The binder covers a patch of helix, loop and strand on an archaeal thioredoxin-like fold domain-containing protein, where methionines and other hydrophobic residues lie among acidic side chains. The binder is a nanobody, numbered sequentially along its chain, as is the target. All structures and binding effects described here are inferred by computation, not observed.

Target sequence: MKIEVFHSDPPCKKCQKSSEIAKKVAEEFEDITVEDFGPNDGRFDELGIMMTPTTVIEEQILKQGGVPREEEVRKAIQKFKGD

Starting binder: EVQLVESGGGLVQAGDSLRLSCTASGRTISNSIMAWFRQAPGKEREFVSVIRLRRGRTDYADSVRGRFSISADSAKNTVYLQMNSLKPEDTAVYYCAVYFLDSSGLSVFSEDKIHWGQGTQVTVSS

Predicted starting complex, target first:
Amino acid sequence: MKIEVFHSDPPCKKCQKSSEIAKKVAEEFEDITVEDFGPNDGRFDELGIMMTPTTVIEEQILKQGGVPREEEVRKAIQKFKGD
Amino acid sequence: EVQLVESGGGLVQAGDSLRLSCTASGRTISNSIMAWFRQAPGKEREFVSVIRLRRGRTDYADSVRGRFSISADSAKNTVYLQMNSLKPEDTAVYYCAVYFLDSSGLSVFSEDKIHWGQGTQVTVSS
């Protein structure tokens, strides 16, 4: 399972917090990869990222233009794992 | 200069449907990303839905997935948000946004390129 965090360049405080939350919650589960992306990546356009930070789980936008809550990240992971 | 005008908001009962429209002027939307965001009183603006017009890709916030549908009519330079099974929690000002892609594929994301509409109020009573 892949979590993608999209950040400004350089990463803003909210961007750093979003990445930290994703990594922290991912440790509660097995086989979760967390990657960070800057604005020079075509991945922004492909997924329709218009604001930072944005958190994406399995190619679905969880939160765009803000920091997700840990509960939101956990529920999204559980949904994709079939819980 | 690009201008976005939202319409279709109003007061409805829980379970009702509404269709929002966002019409762009000044520039065609055929090579753009268009999105809906919403903001309830005392809350931060949150993502609702996005459409990438060139390839037709769509996505939704989990809270609206399966109830809301985003679509576009390029001939009318308009994006729609069909909102079904409305809940009181959907009450908010809905904003349309557009981000124009360049043709080179080497675009660098910049919030300066985002254009926002003025918003349309949706109120869902129980």

At the start, the binder's CDR3 lies over the target loop bearing M50 and M51, while CDR2 and the framework reach the target's E59, Q60 and I61. Each round modifies the current lead, initially this design, and replacements are kept only when the variant is predicted to improve on it.

## Round 1

Should the binder carry D to S at position 59 and F to I at position 109, its predicted affinity falls. In CDR2, serine loses aspartate's hydrogen bond to the backbone of target I61. In CDR3, isoleucine keeps target F44 and M50 but gives up phenylalanine's contacts with P39, M51 and T52. Both smaller side chains cover less surface, so either could be responsible.

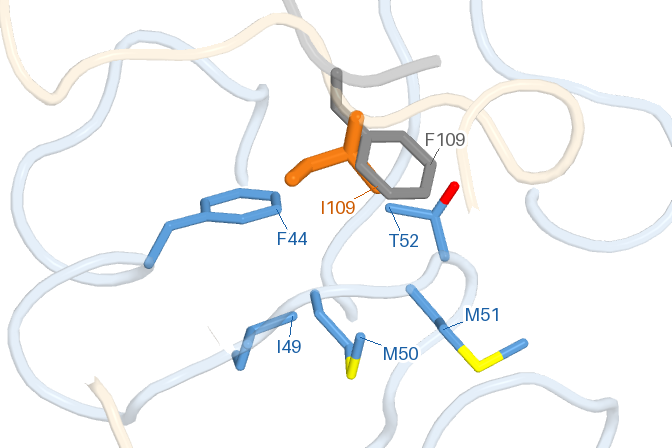
F to I at position 109 near target F44, M50 and M51, with the old side chain gray, the new one orange and target residues blue. These views use one predicted model apiece and draw its polar contacts as dashes; only those that persist from model to model count as bonds in the text.

## Round 2

Predicted affinity after A to G at position 97 and Y to S at position 99 stands far below that of the current lead. The variant cannot be placed reliably on the target. Both CDR3 residues originally meet target M50, the alanine only faintly, and shrinking them may leave that methionine uncovered.

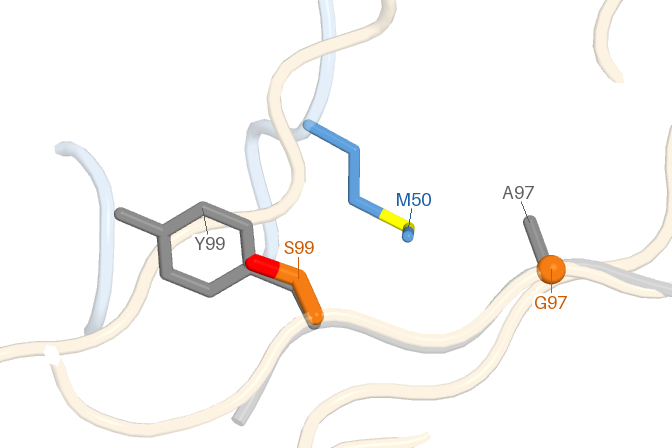
Y to S at position 99 and A to G at position 97 near target M50, overlaid on the lead's pose.

## Round 3

After D to V at position 59, V to K at position 98 and S to N at position 107, the binder is expected to hold the target much more loosely. No dependable binding geometry emerges. Valine's side chain cannot reproduce the hydrogen bond to target I61, although the other replacements, at the fringe of the CDR3 interface, may also contribute.

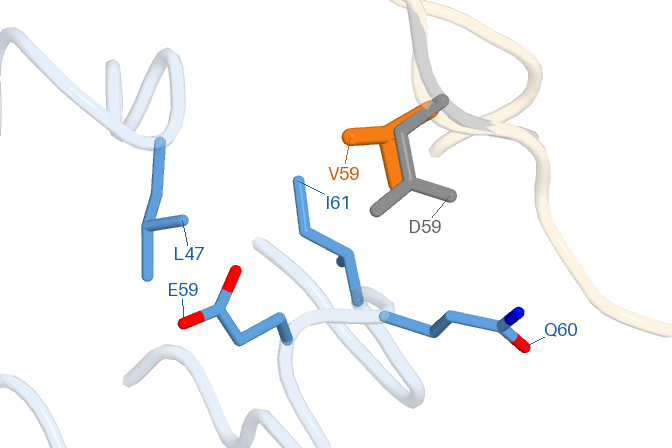
D to V at position 59 near target E59, Q60 and I61, overlaid on the lead's pose.

## Round 4

The variant with A to L at position 35, V to I at position 50 and V to I at position 108 is predicted to be far less able to bind. The original residues lie by target M50, G48 and P39, respectively. Each replacement adds bulk, so crowding is plausible, but the variant's placement is too uncertain to confirm it.

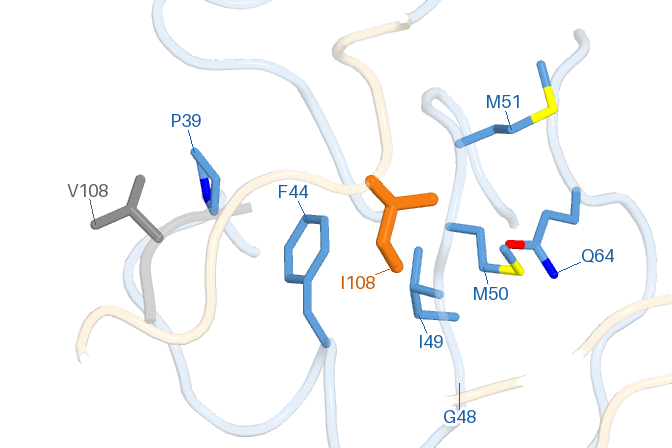
V to I at position 108 with target P39, F44 and M50, overlaid on the lead's pose.

## Round 5

For R to E at position 52 with V to F at position 98, the predicted verdict is much worse. No credible complex results. The CDR2 arginine donates a hydrogen bond to the backbone of target D45, whereas glutamate would bring negative charge toward an acidic helix. The phenylalanine's share is unresolved.

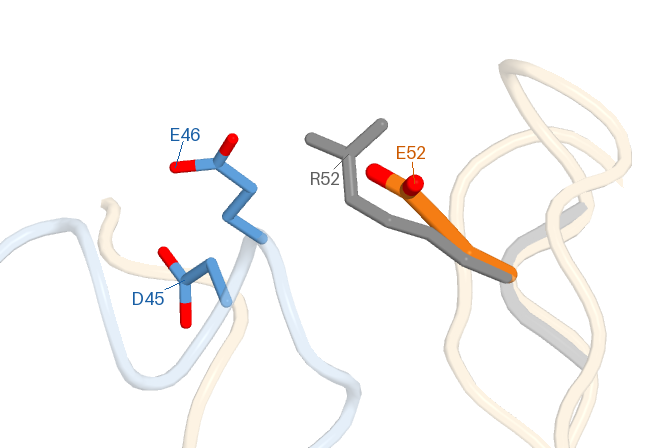
R to E at position 52 near target D45 and E46, overlaid on the lead's pose.

## Round 6

Should the binder carry V to W at position 98, S to N at position 107 and I to Q at position 114, its computed affinity drops sharply. Glutamine puts a polar group where isoleucine rests against target M50, and tryptophan adds considerable bulk. Without a reliable docked structure, the cause stays open.

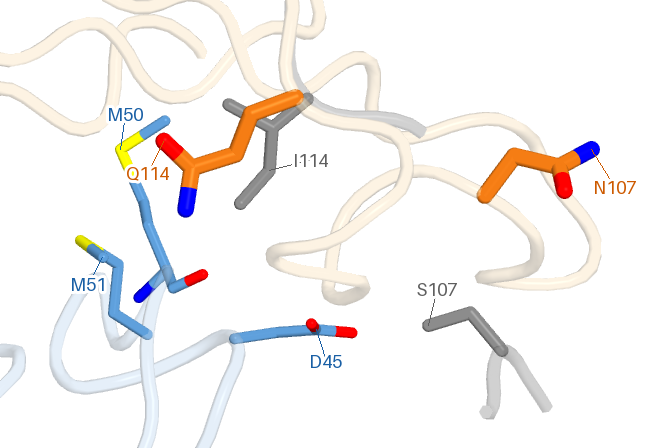
S to N at position 107 and I to Q at position 114 with target D45, M50 and M51, overlaid on the lead's pose.

## Round 7

Modelled affinity after R to E at position 52 and V to Q at position 108 stands below that of the current lead. The binder shifts, and the glutamate lies against target M50 with no bond to D45, consistent with repulsion from the acidic helix. Glutamine makes no lasting contact, and binder R57 loses its hydrogen bond to the target E59 backbone.

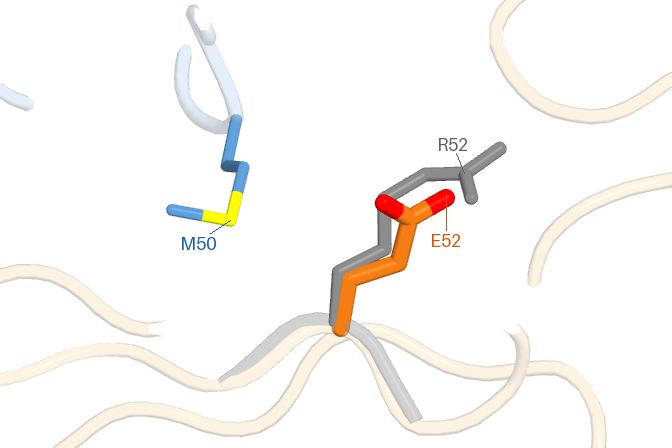
R to E at position 52 beside target M50, with the old binder overlaid on the new pose.

## Round 8

After D to Y at position 59 and F to R at position 109, the binder is predicted to grip the target far more loosely. Its position becomes uncertain. Arginine probably suits the largely hydrophobic site around target F44 and M50 poorly, and tyrosine may be too large beside target I61.

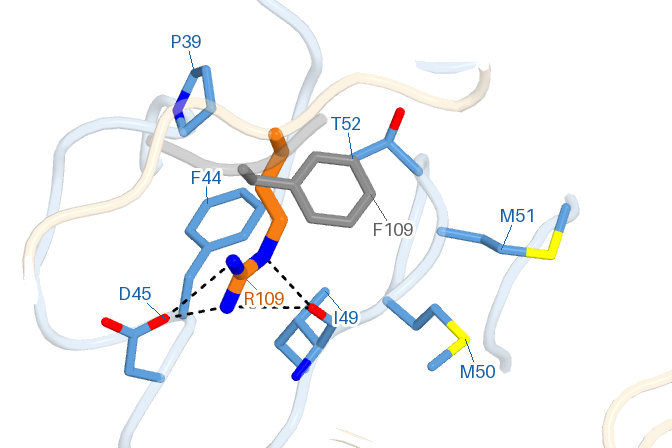
F to R at position 109 among target P39, F44, M50 and M51.

## Round 9

The variant with D to E at position 59 and V to A at position 108 is expected to be less able to bind. Glutamate preserves the contacts with target Q60 and I61, but binder R57 again loses its backbone hydrogen bond, perhaps because the longer side chain disturbs it. Alanine trades a marginal contact with target P39 for one with N40.

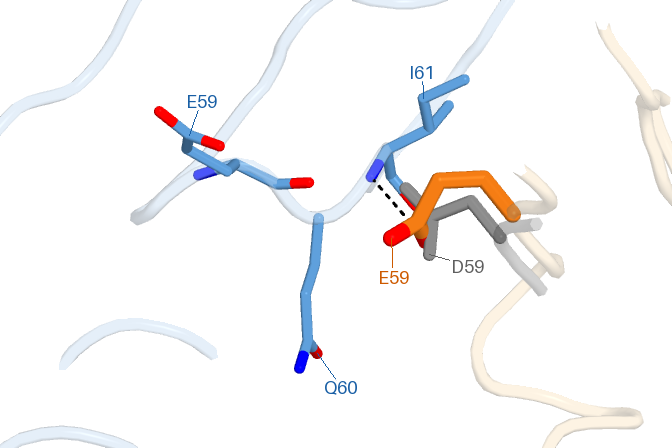
D to E at position 59 beside target E59, Q60 and I61.

## Round 10

For V to R at position 108 with I to V at position 114, the predicted verdict is better. Where valine only grazes target P39, arginine lies along P39 and N40 and reaches D9, forming a salt bridge and a backbone hydrogen bond. Position 114 keeps its contact with target M50, so the arginine is the likelier, though unisolated, cause. This variant becomes the current lead.

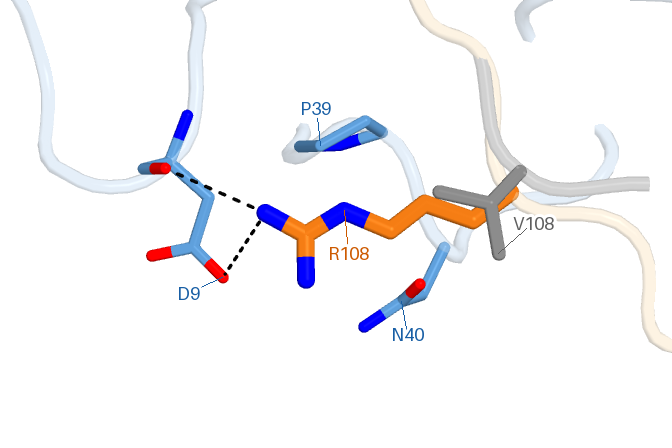
V to R at position 108 with target D9, P39 and N40.

## Round 11

Should the binder carry I to E at position 33 and R to Q at position 52, its predicted affinity falls steeply. No trustworthy arrangement is found. The CDR1 isoleucine contacts target D45, G48 and M50, so glutamate there would face another acid, just as the positive charge at position 52 is removed.

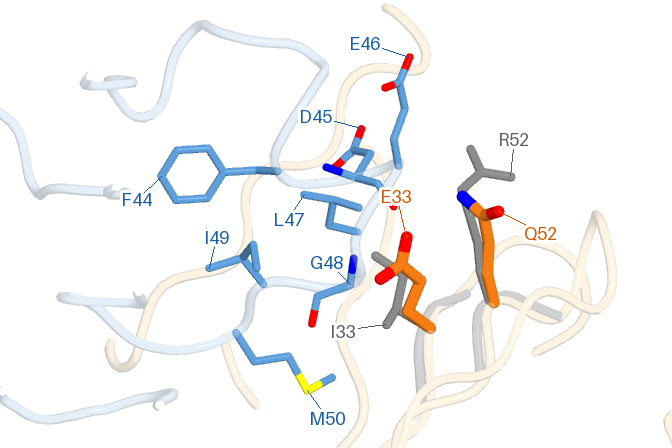
I to E at position 33 and R to Q at position 52 near target D45, G48 and M50, overlaid on the lead's pose.

## Round 12

Predicted affinity after I to A at position 33, M to A at position 34 and R to T at position 52 stands above that of the current lead. Both alanines only brush target M50, and threonine skims target D45 through G48 without arginine's hydrogen bond, which is evidently dispensable. These lighter contacts do not explain the gain, although smaller residues may ease the fit. All three replacements are carried forward.

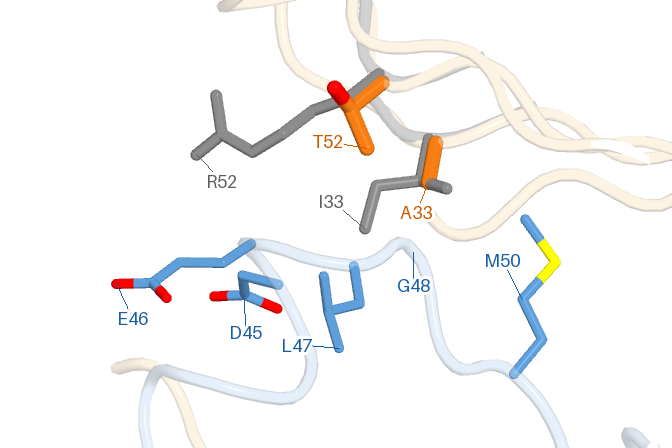
I to A at position 33 and R to T at position 52 near target D45 through G48 and M50.

## Round 13

After A to R at position 97 and R to K at position 108, the binder is modelled as holding on much more loosely. Lysine retains the charge but loses the salt bridge to target D9 and the lead's hydrogen bond to N40, suggesting that arginine's reach and shape matter. The new R97 meets target M50 and may displace binder E111 and V114, which lose their contacts.

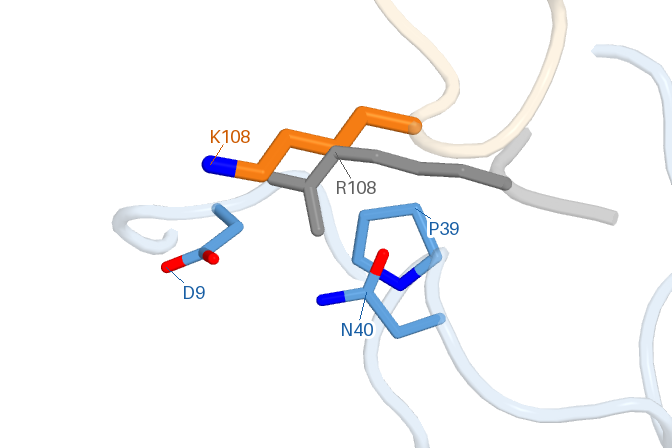
R to K at position 108 with target D9, P39 and N40.

## Round 14

The variant with Y to I at position 99 and R to L at position 108 is predicted to be less able to bind. Isoleucine, like tyrosine, contacts target M50. Leucine rests against target N40 but offers neither a salt bridge nor a hydrogen bond, which probably accounts for the decline.

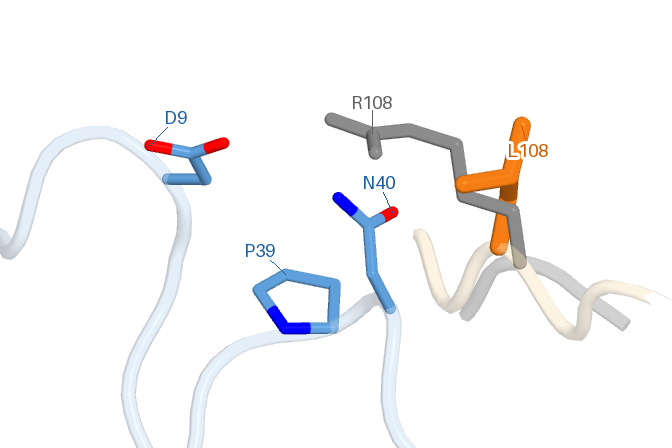
R to L at position 108 with target D9, P39 and N40.

## Round 15

For S to G at position 110 with K to E at position 113, the computed verdict is much worse. Neither original CDR3 residue touches the target consistently, yet the variant has no well-defined placement. Contacts offer no explanation, though loop flexibility or added negative charge could be involved.

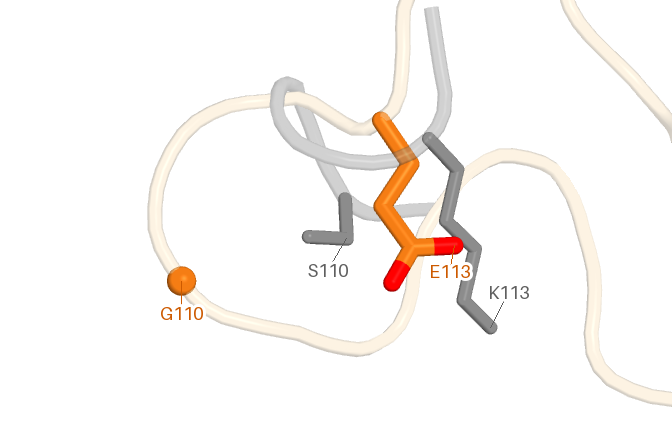
S to G at position 110 and K to E at position 113, overlaid on the lead's pose, with no target residue close enough to draw.

## Round 16

Should the binder carry F to H at position 109 and E to M at position 111, its expected affinity falls. Histidine keeps target F44 and M50 and bonds to the I49 backbone, but loses the packing and main-chain hydrogen bond with P39. Methionine contacts target M50 and M51 but forfeits glutamate's bond to the target T52 backbone. The gains apparently do not offset these losses.

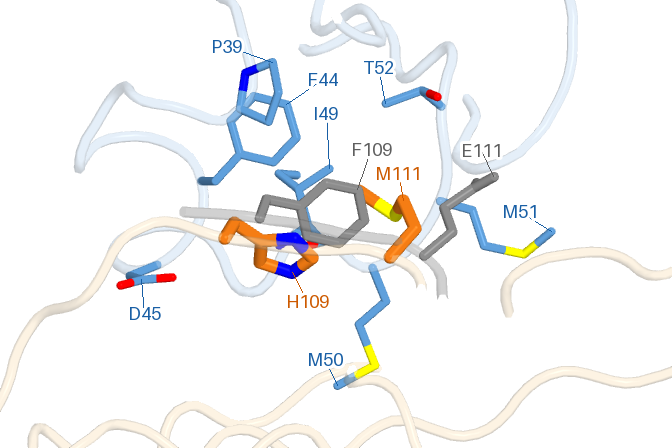
F to H at position 109 and E to M at position 111 near target P39, F44, I49, M50 and T52.

## Round 17

Predicted affinity after V to N at position 50 and Y to R at position 99 stands far above that of the current lead. In CDR2, valine merely rests against target G48, whereas asparagine hydrogen-bonds to the backbone of L47 and G48. Arginine keeps tyrosine's contact with target M50 while adding a salt bridge to D45 and hydrogen bonds to the F44 and I49 backbone. Both appear to satisfy exposed polar groups, and neither can be credited alone. Both are kept.

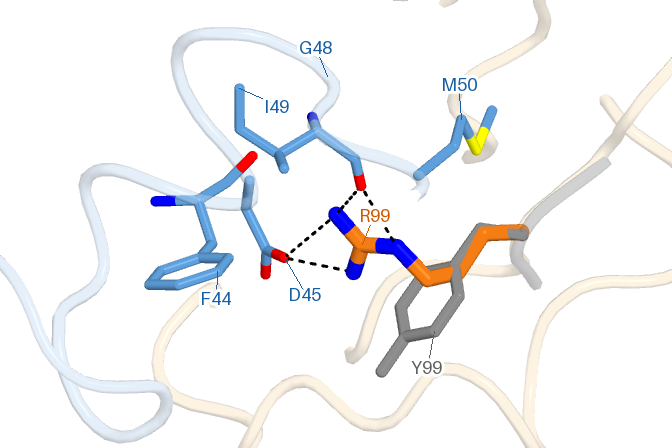
Y to R at position 99 with target F44, D45, I49 and M50.

## Final design

The best design combines the replacements from rounds 10, 12 and 17. It is predicted to bind far better than the starting design, with a confidently modelled interface.

Final binder: EVQLVESGGGLVQAGDSLRLSCTASGRTISNSAAAWFRQAPGKEREFVSNITLRRGRTDYADSVRGRFSISADSAKNTVYLQMNSLKPEDTAVYYCAVRFLDSSGLSRFSEDKVHWGQGTQVTVSS

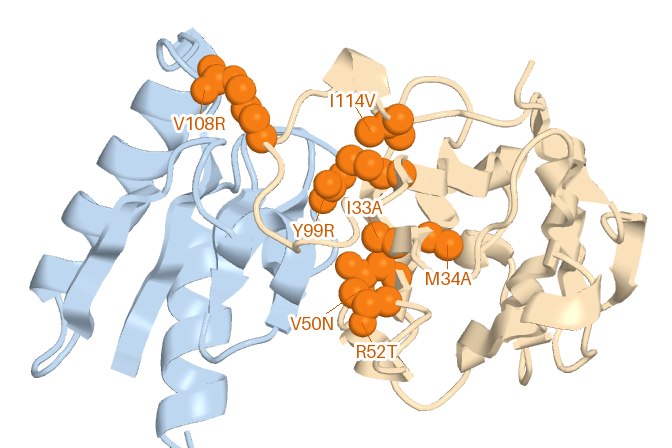
The final complex, with the target pale blue, the binder pale orange and side chains that differ from the start as orange spheres.

## What the target wants

The predictions favor hydrophobic cover for target F44, M50 and M51, supplied by binder F109 with support from F37, V114 and W116. Around this center, they favor arginine at positions 99 and 108 to reach target D45 and D9, asparagine at position 50 for the exposed backbone, and small residues at positions 33 and 52. Binder R57, D59 and E111 provide further hydrogen bonds to the target backbone.

The predictions disfavor acids at positions 33 and 52, near the target's acidic helix, as well as enlarging positions 35, 97 or 98 and replacing D59 or F109. Because every replacement is tested alongside others, these individual preferences remain inferences.